Engineer: This site mixes charged side chains, which are costly to pull out of water, with nonpolar ones that favour burial. How does a nanobody satisfy both? The target is an HTH domain-containing protein from Haloferax sulfurifontis.

Target sequence: MSDGQGHNDYSNTTSTTRSNRSYEDDEFLTAVEMYAPASTREVADEVGCTFRTARTRLERLEAAERIRRKDFDQLTVWLATE

Starting nanobody sequence: QVQLQESGGGLVQAGGSLRLSCAASGSTFSILVMGWYRQAPGKEREFVAGITPRGNAIYADSVKGRFTISRDNDTVYLQMNSLKPEDTAVYYCAAYARIGGSSDNVGTYWGQGTQVTVSS

The two are predicted to dock like this:
Amino acid sequence: MSDGQGHNDYSNTTSTTRSNRSYEDDEFLTAVEMYAPASTREVADEVGCTFRTARTRLERLEAAERIRRKDFDQLTVWLATE
Amino acid sequence: QVQLQESGGGLVQAGGSLRLSCAASGSTFSILVMGWYRQAPGKEREFVAGITPRGNAIYADSVKGRFTISRDNDTVYLQMNSLKPEDTAVYYCAAYARIGGSSDNVGTYWGQGTQVTVSS
């Protein structure tokens, strides 16, 4: 098992790392707050997920009014709301 | 508030290079995003490149591979290589900035523009 195997000794076999695709909202919120403003790529890199995953989760958080976006045509950055 | 000062524009032959600079100054601000836009006669202003505080850069397709944006604190640069006549335009520096310490006071600020003319 190259890198996906982690036992706890044994957890390596059955679970993937954080890339089990089960990300918490707080991971995205923390990335946005830490780098304010953060681009979608910067959030993806910080959380360790794909761009598309970051985009989807950030859009959900925006819809829930937890963050807001600013678009510069082809560059989107995200800011925490207060 | 925030004042943006561009420099480095001018006349250059096709295939040549120019380096634009833009320095931000003013009282009590922090620069969040910096970038470059351009506007040719009779056309709408278009995005050229933008850069985040961590140095993540995005480019318009028309300039990828020829232009490089970089940033040093509150100064942004645009290195323009392999210039073409269609790059002729007024180039504007833009900054997305927070004024004071509150996230409430964010806005977009623009420079006066610098002319770039590429002759064949």

Analyst: We can compare each mutant with the template, the best design so far. All structures and outcomes here are computed, not measured in an experiment. Numbering runs sequentially along each chain rather than following an antibody scheme.

Engineer: Predict how S to Q at position 103, in the binder's CDR3, affects complex formation.

Analyst: It is predicted to leave complex formation about unchanged. Glutamine offers a longer polar side chain, but neither design has a reliably modelled position on the target.

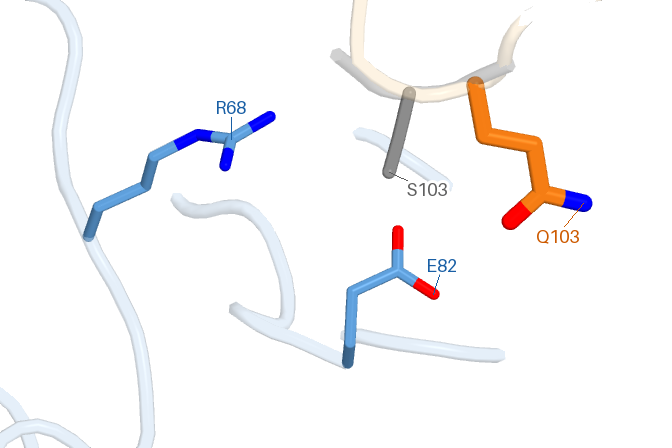
S to Q at binder position 103, with the old side chain gray, the new one orange and target R68 and E82 blue. Dashes in these pictures mark polar contacts in a single prediction; the discussion ignores those that don't recur across predictions.

Engineer: Which direction does binding move with L to H at position 32, in CDR1?

Analyst: Downward, in the prediction. An aliphatic side chain becomes a more polar ring, but without a dependable pose I cannot tie the loss to a contact.

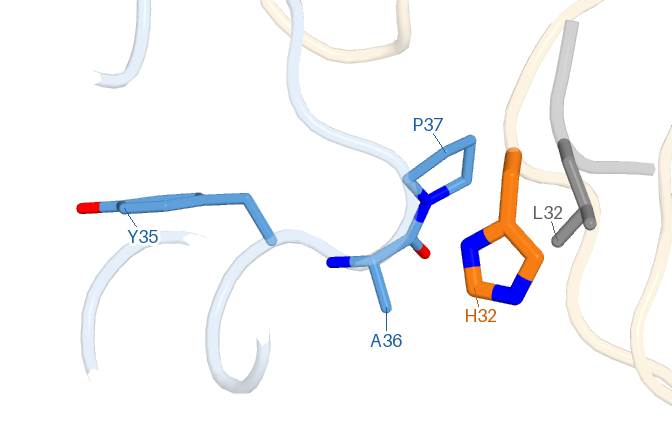
L to H at binder position 32, with target Y35, A36 and P37.

Engineer: Is S to P at position 103 worth pursuing?

Analyst: Not for binding, which is predicted to stay about level. Proline restricts the backbone, yet the nanobody's placement remains uncertain.

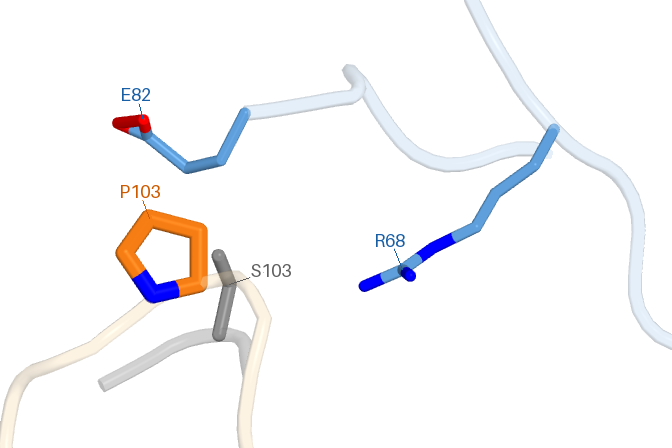
S to P at binder position 103, with target R68 and E82.

Engineer: True or false: combining V to L at position 33, Y to K at position 59 and Y to R at position 96 would outperform the template.

Analyst: False, the two are predicted to roughly tie. This changes every CDR and adds positive charge without settling the pose. Individual effects could be small or could cancel.

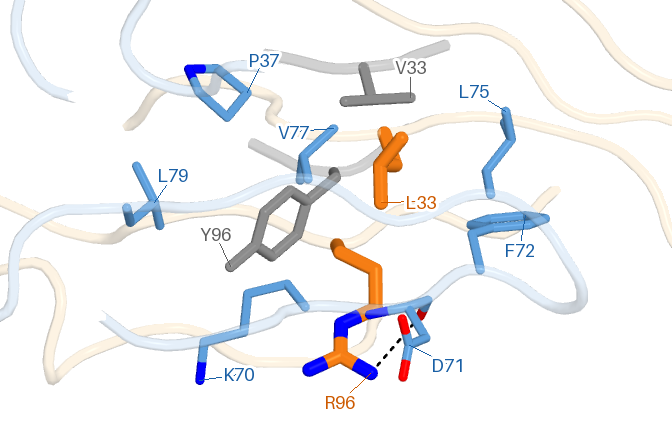
V to L at binder position 33 and Y to R at position 96, with target residues including K70, F72 and V77.

Engineer: Does L to V at position 32 strengthen or weaken binding?

Analyst: It is predicted to weaken it. Valine is nonpolar and loses ground as histidine does, so leucine's length or shape may matter, though there are no trustworthy contacts to confirm that.

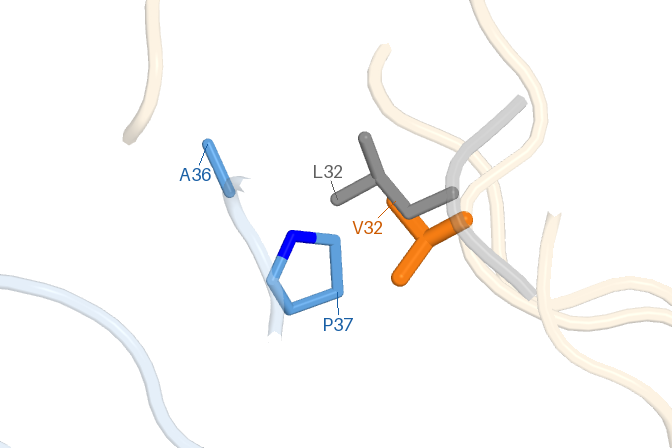
L to V at binder position 32, with target A36 and P37.

Engineer: Where does R to K at position 98, in CDR3, land relative to the template?

Analyst: On par, as computed. The positive charge is preserved, and the docking is still unresolved.

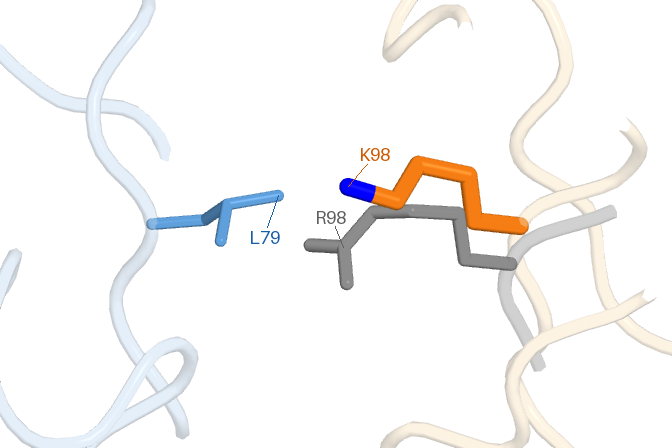
R to K at binder position 98, with target L79.

Engineer: Predict the outcome of R to I at position 54, in CDR2.

Analyst: Complex formation is predicted to be largely unaffected. Trading a flexible cation for a branched hydrocarbon yields no convincing pose.

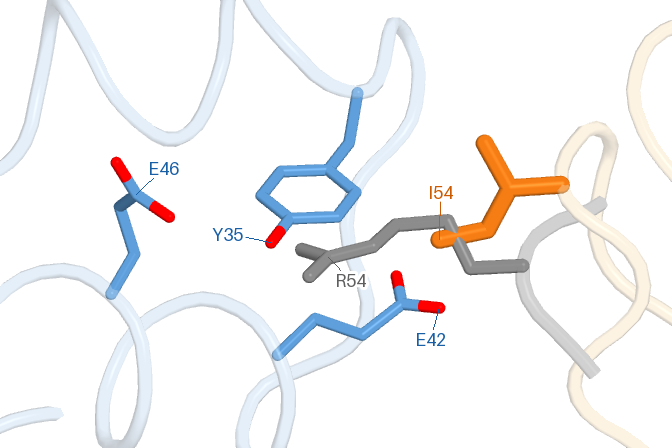
R to I at binder position 54, with target Y35, E42 and E46.

Engineer: Which way does binding move with L to V at position 32, R to L at position 54 and S to K at position 103 together?

Analyst: Predicted binding moves downward. The valine is unfavourable alone and may account for this, but the pose is uncertain and the other mutations are not isolated. The starting sequence remains the template.

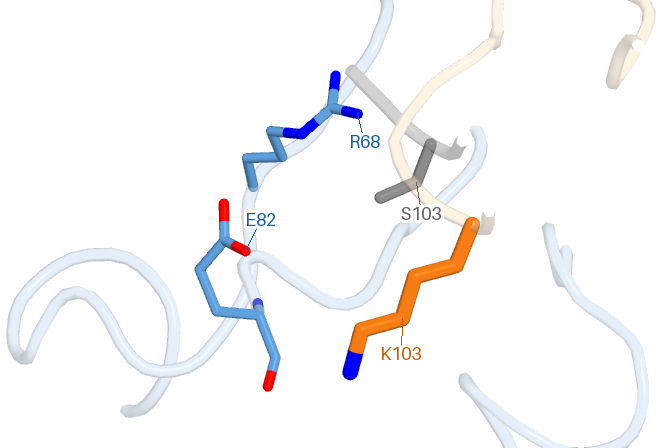
S to K at binder position 103, with target R68 and E82.

Engineer: Is Y to L at position 96, in CDR3, worth pursuing?

Analyst: Yes, it is predicted to bind far better. A well-defined pose emerges, with binder L96 resting against target strand residues K70 and F72. Leucine can suit both the hydrocarbon stem of a lysine and an aromatic ring. Tyrosine may be too bulky or polar here, and the arginine in the earlier combination may share that problem. This mutant becomes the template.

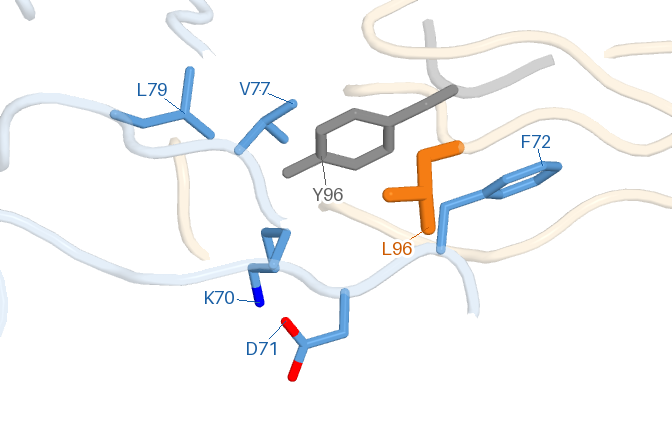
Y to L at binder position 96, with target K70, D71, F72, V77 and L79.

Engineer: True or false: P to L at position 53, in CDR2, would outperform the template.

Analyst: False, it is predicted to underperform by a wide margin. Binder P53 sits against target P37, whereas leucine finds no lasting partner. Binder T52 also loses its packing with target E42, and the hydrogen bonds from binder N56 to target S39 and binder S103 to target R68 disappear. Binder D104 ends up near target E82, pairing like charges, so the disturbance seems to spread across the interface.

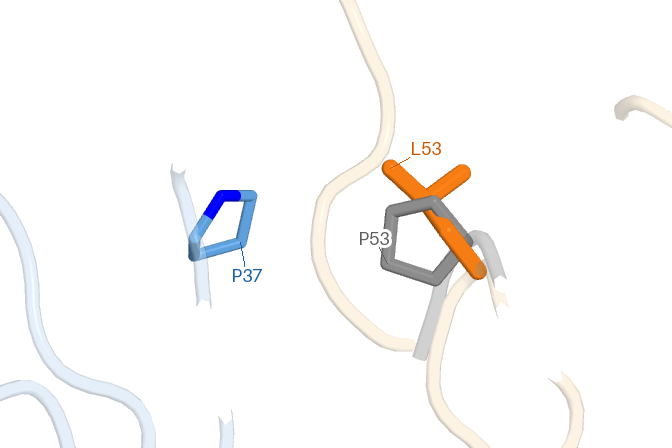
P to L at binder position 53, with target P37.

Engineer: Does P to N at position 53 strengthen or weaken binding?

Analyst: It is predicted to weaken it greatly. Asparagine only grazes target A36 and P37. Binder T52 loses both its hydrogen bond and its packing with target E42, and binder S103 lets go of target R68. Since polar and nonpolar replacements both suffer, I infer that proline's compact ring or backbone constraint matters.

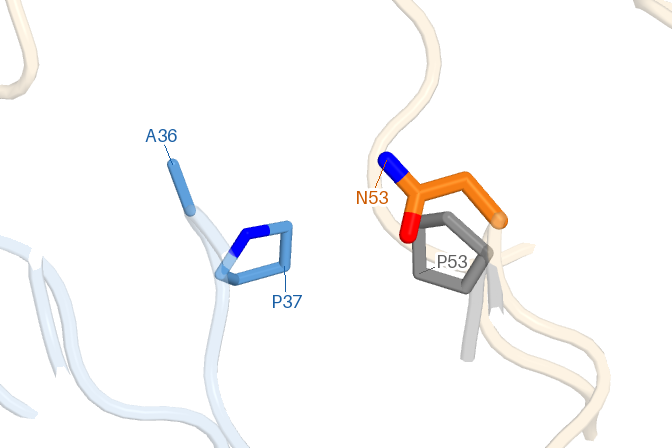
P to N at binder position 53, with target A36 and P37.

Engineer: Where does S to L at position 103 land relative to the template?

Analyst: Above it in predicted binding, so it becomes the new template. Serine's hydrogen bond to target R68 gives way to leucine nestling against target R68, L79 and T81. Binder R54 also gains a hydrogen bond to the backbone of target M34. The added burial plausibly outweighs the lost polar contact. Glutamine, proline and lysine appear here only in mutants lacking L96, so they are not a direct comparison.

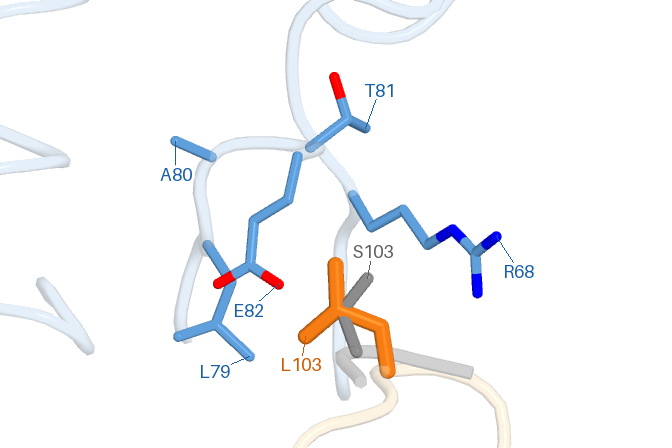
S to L at binder position 103, with target R68, L79, A80, T81 and E82.

Engineer: Predict the outcome of G to N at position 35, T to D at position 52 and A to I at position 94, one in each CDR.

Analyst: Complex formation is predicted to be strongly disfavoured, and the pose is no longer reliable. In the template, binder A94 contacts target F72 and binder G35 brushes it, so larger residues may crowd that ring. Binder T52 hydrogen-bonds to target E42 and lies against E42 and L75, so aspartate could put acid beside acid. No single mutation can be blamed.

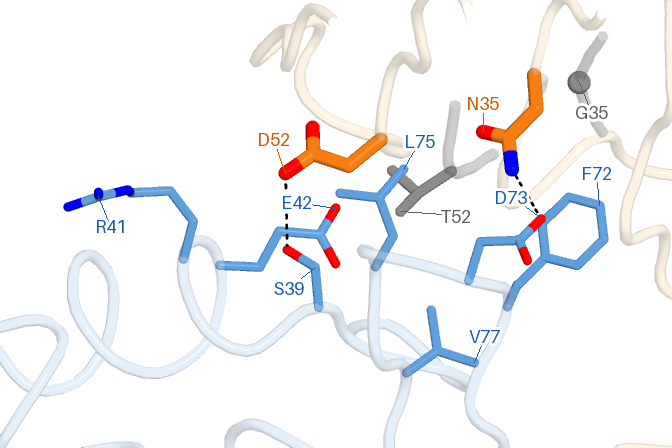
T to D at binder position 52 and G to N at position 35, with target residues including E42, F72 and L75.

Engineer: Which direction does binding move with V to T at position 106, in CDR3?

Analyst: Nowhere much; predicted binding stays flat. Both side chains lean on target K70, probably because their branched shapes are so similar. The template keeps valine.

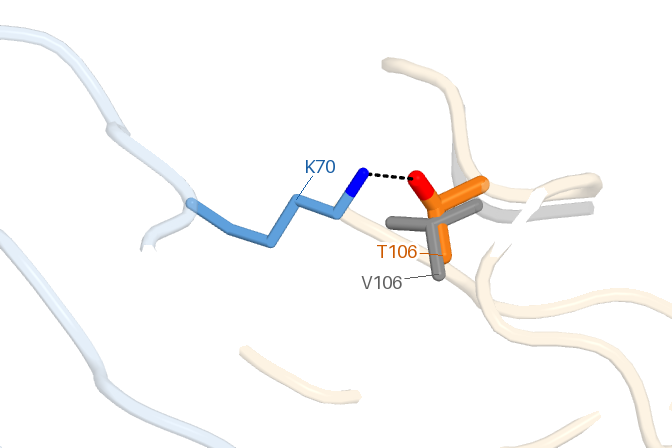
V to T at binder position 106, with target K70.

Engineer: Is a mutant with N to S at position 56, I to R at position 99 and G to E at position 101 worth pursuing?

Analyst: Yes, it is expected to bind better, and all three mutations enter the template. In CDR2, serine keeps asparagine's hydrogen bond to target S39 and its contact with E42, while giving up contact with R41. Binder positions 99 and 101, in CDR3, have no persistent target partner before or after. The contacts do not explain the gain or show which mutation supplies it.

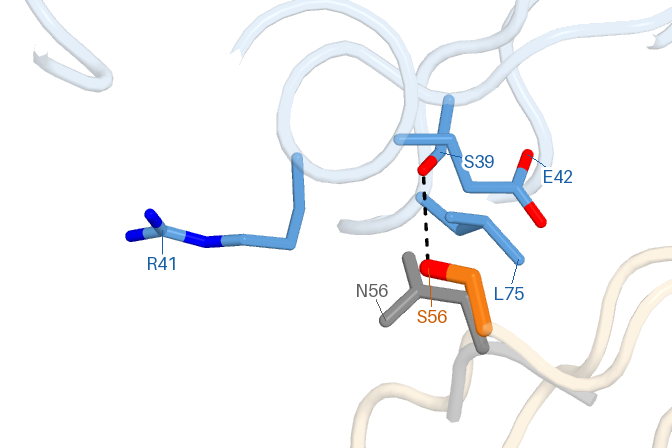
N to S at binder position 56, with target S39, R41, E42 and L75.

Engineer: True or false: P to V at position 53 would outperform the template.

Analyst: False, it is predicted to fall far short. Valine is nonpolar and close to proline in size, yet makes only glancing contact with target P37. Taken with leucine and asparagine, this points to the ring's particular geometry.

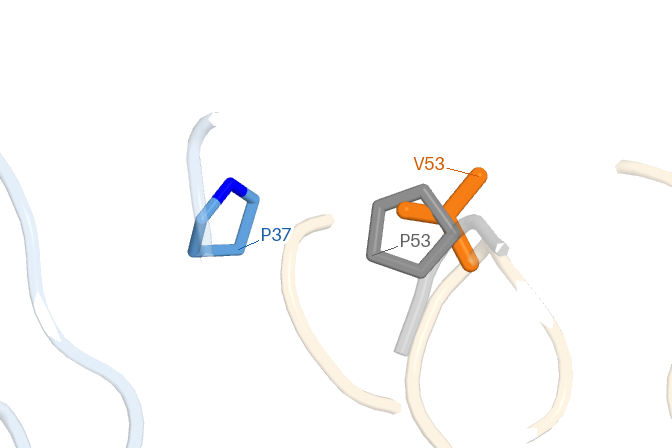
P to V at binder position 53, with target P37.

Engineer: Does R to Q at position 98 strengthen or weaken binding?

Analyst: Neither; predicted binding stays about the same. Arginine only skims target L79, and glutamine has no consistent contact, suggesting a peripheral position. The hydrogen bond from binder R54 to the backbone of target M34 disappears at no evident cost. The template keeps R98.

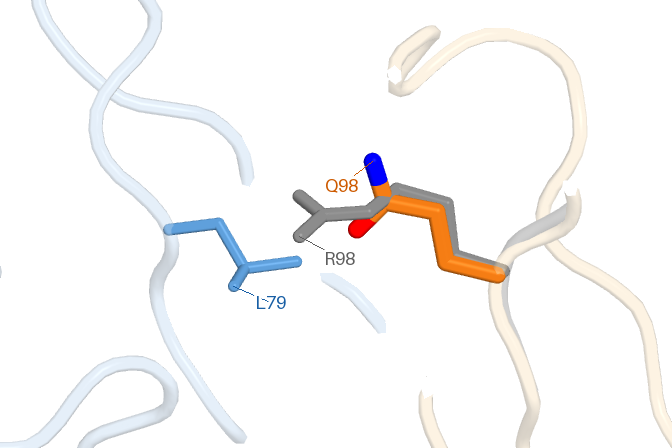
R to Q at binder position 98, with target L79.

Engineer: Where does V to T at position 106 land against the current template?

Analyst: On par again in the prediction. Contact with target K70 persists, and the added hydroxyl brings no apparent benefit, so valine stays.

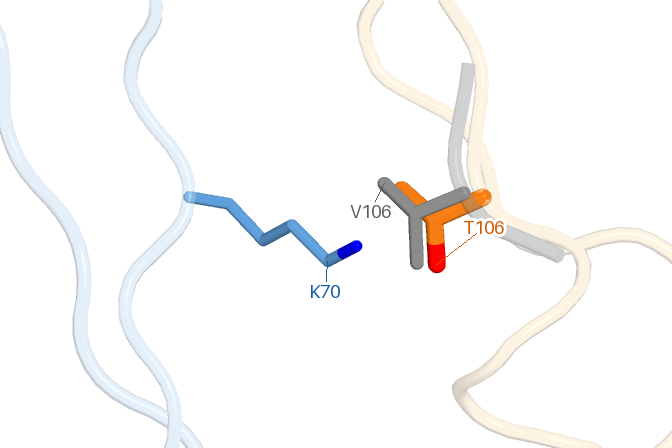
V to T at binder position 106, with target K70.

Engineer: Which design is best overall?

Analyst: The one carrying Y to L at position 96, S to L at position 103, N to S at position 56, I to R at position 99 and G to E at position 101. It is predicted to bind far better than the start, with a confidently modelled interface.

Its sequence is: QVQLQESGGGLVQAGGSLRLSCAASGSTFSILVMGWYRQAPGKEREFVAGITPRGSAIYADSVKGRFTISRDNDTVYLQMNSLKPEDTAVYYCAALARRGESLDNVGTYWGQGTQVTVSS

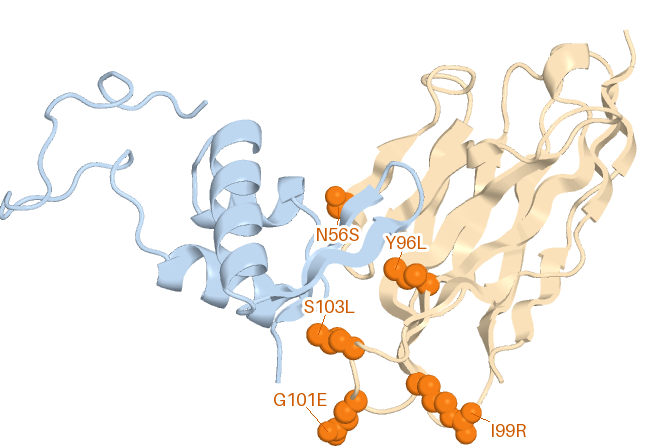
The whole final complex, with the target pale blue, the binder pale orange and side chains that differ from the start as orange spheres.

Engineer: What does this target want from a binder?

Analyst: The predictions favour well-fitted nonpolar side chains over its strands. Target F72 is surrounded by binder V33, A94 and L96 and framework residues Y37 and F47, while binder I58 covers target Q74 and L75. Leucine is favoured at binder positions 96 and 103, with L103 also making a backbone hydrogen bond to target K70. At target P37, the preference is for binder L32 and especially P53.

Polar partners complete the modelled interface: the small hydroxyl-bearing binder residues T52 and S56 hydrogen-bond to target E42 and S39 respectively, and binder D104 forms a salt bridge with target R68, though their separate contributions are untested. Binder positions 98 and 106 tolerate modest changes.

The predictions argue against replacing binder P53, putting histidine or valine at position 32, or keeping tyrosine at position 96. More tentatively, they favour keeping binder positions 35 and 94 small beside target F72, and keeping negative charge away from target E42.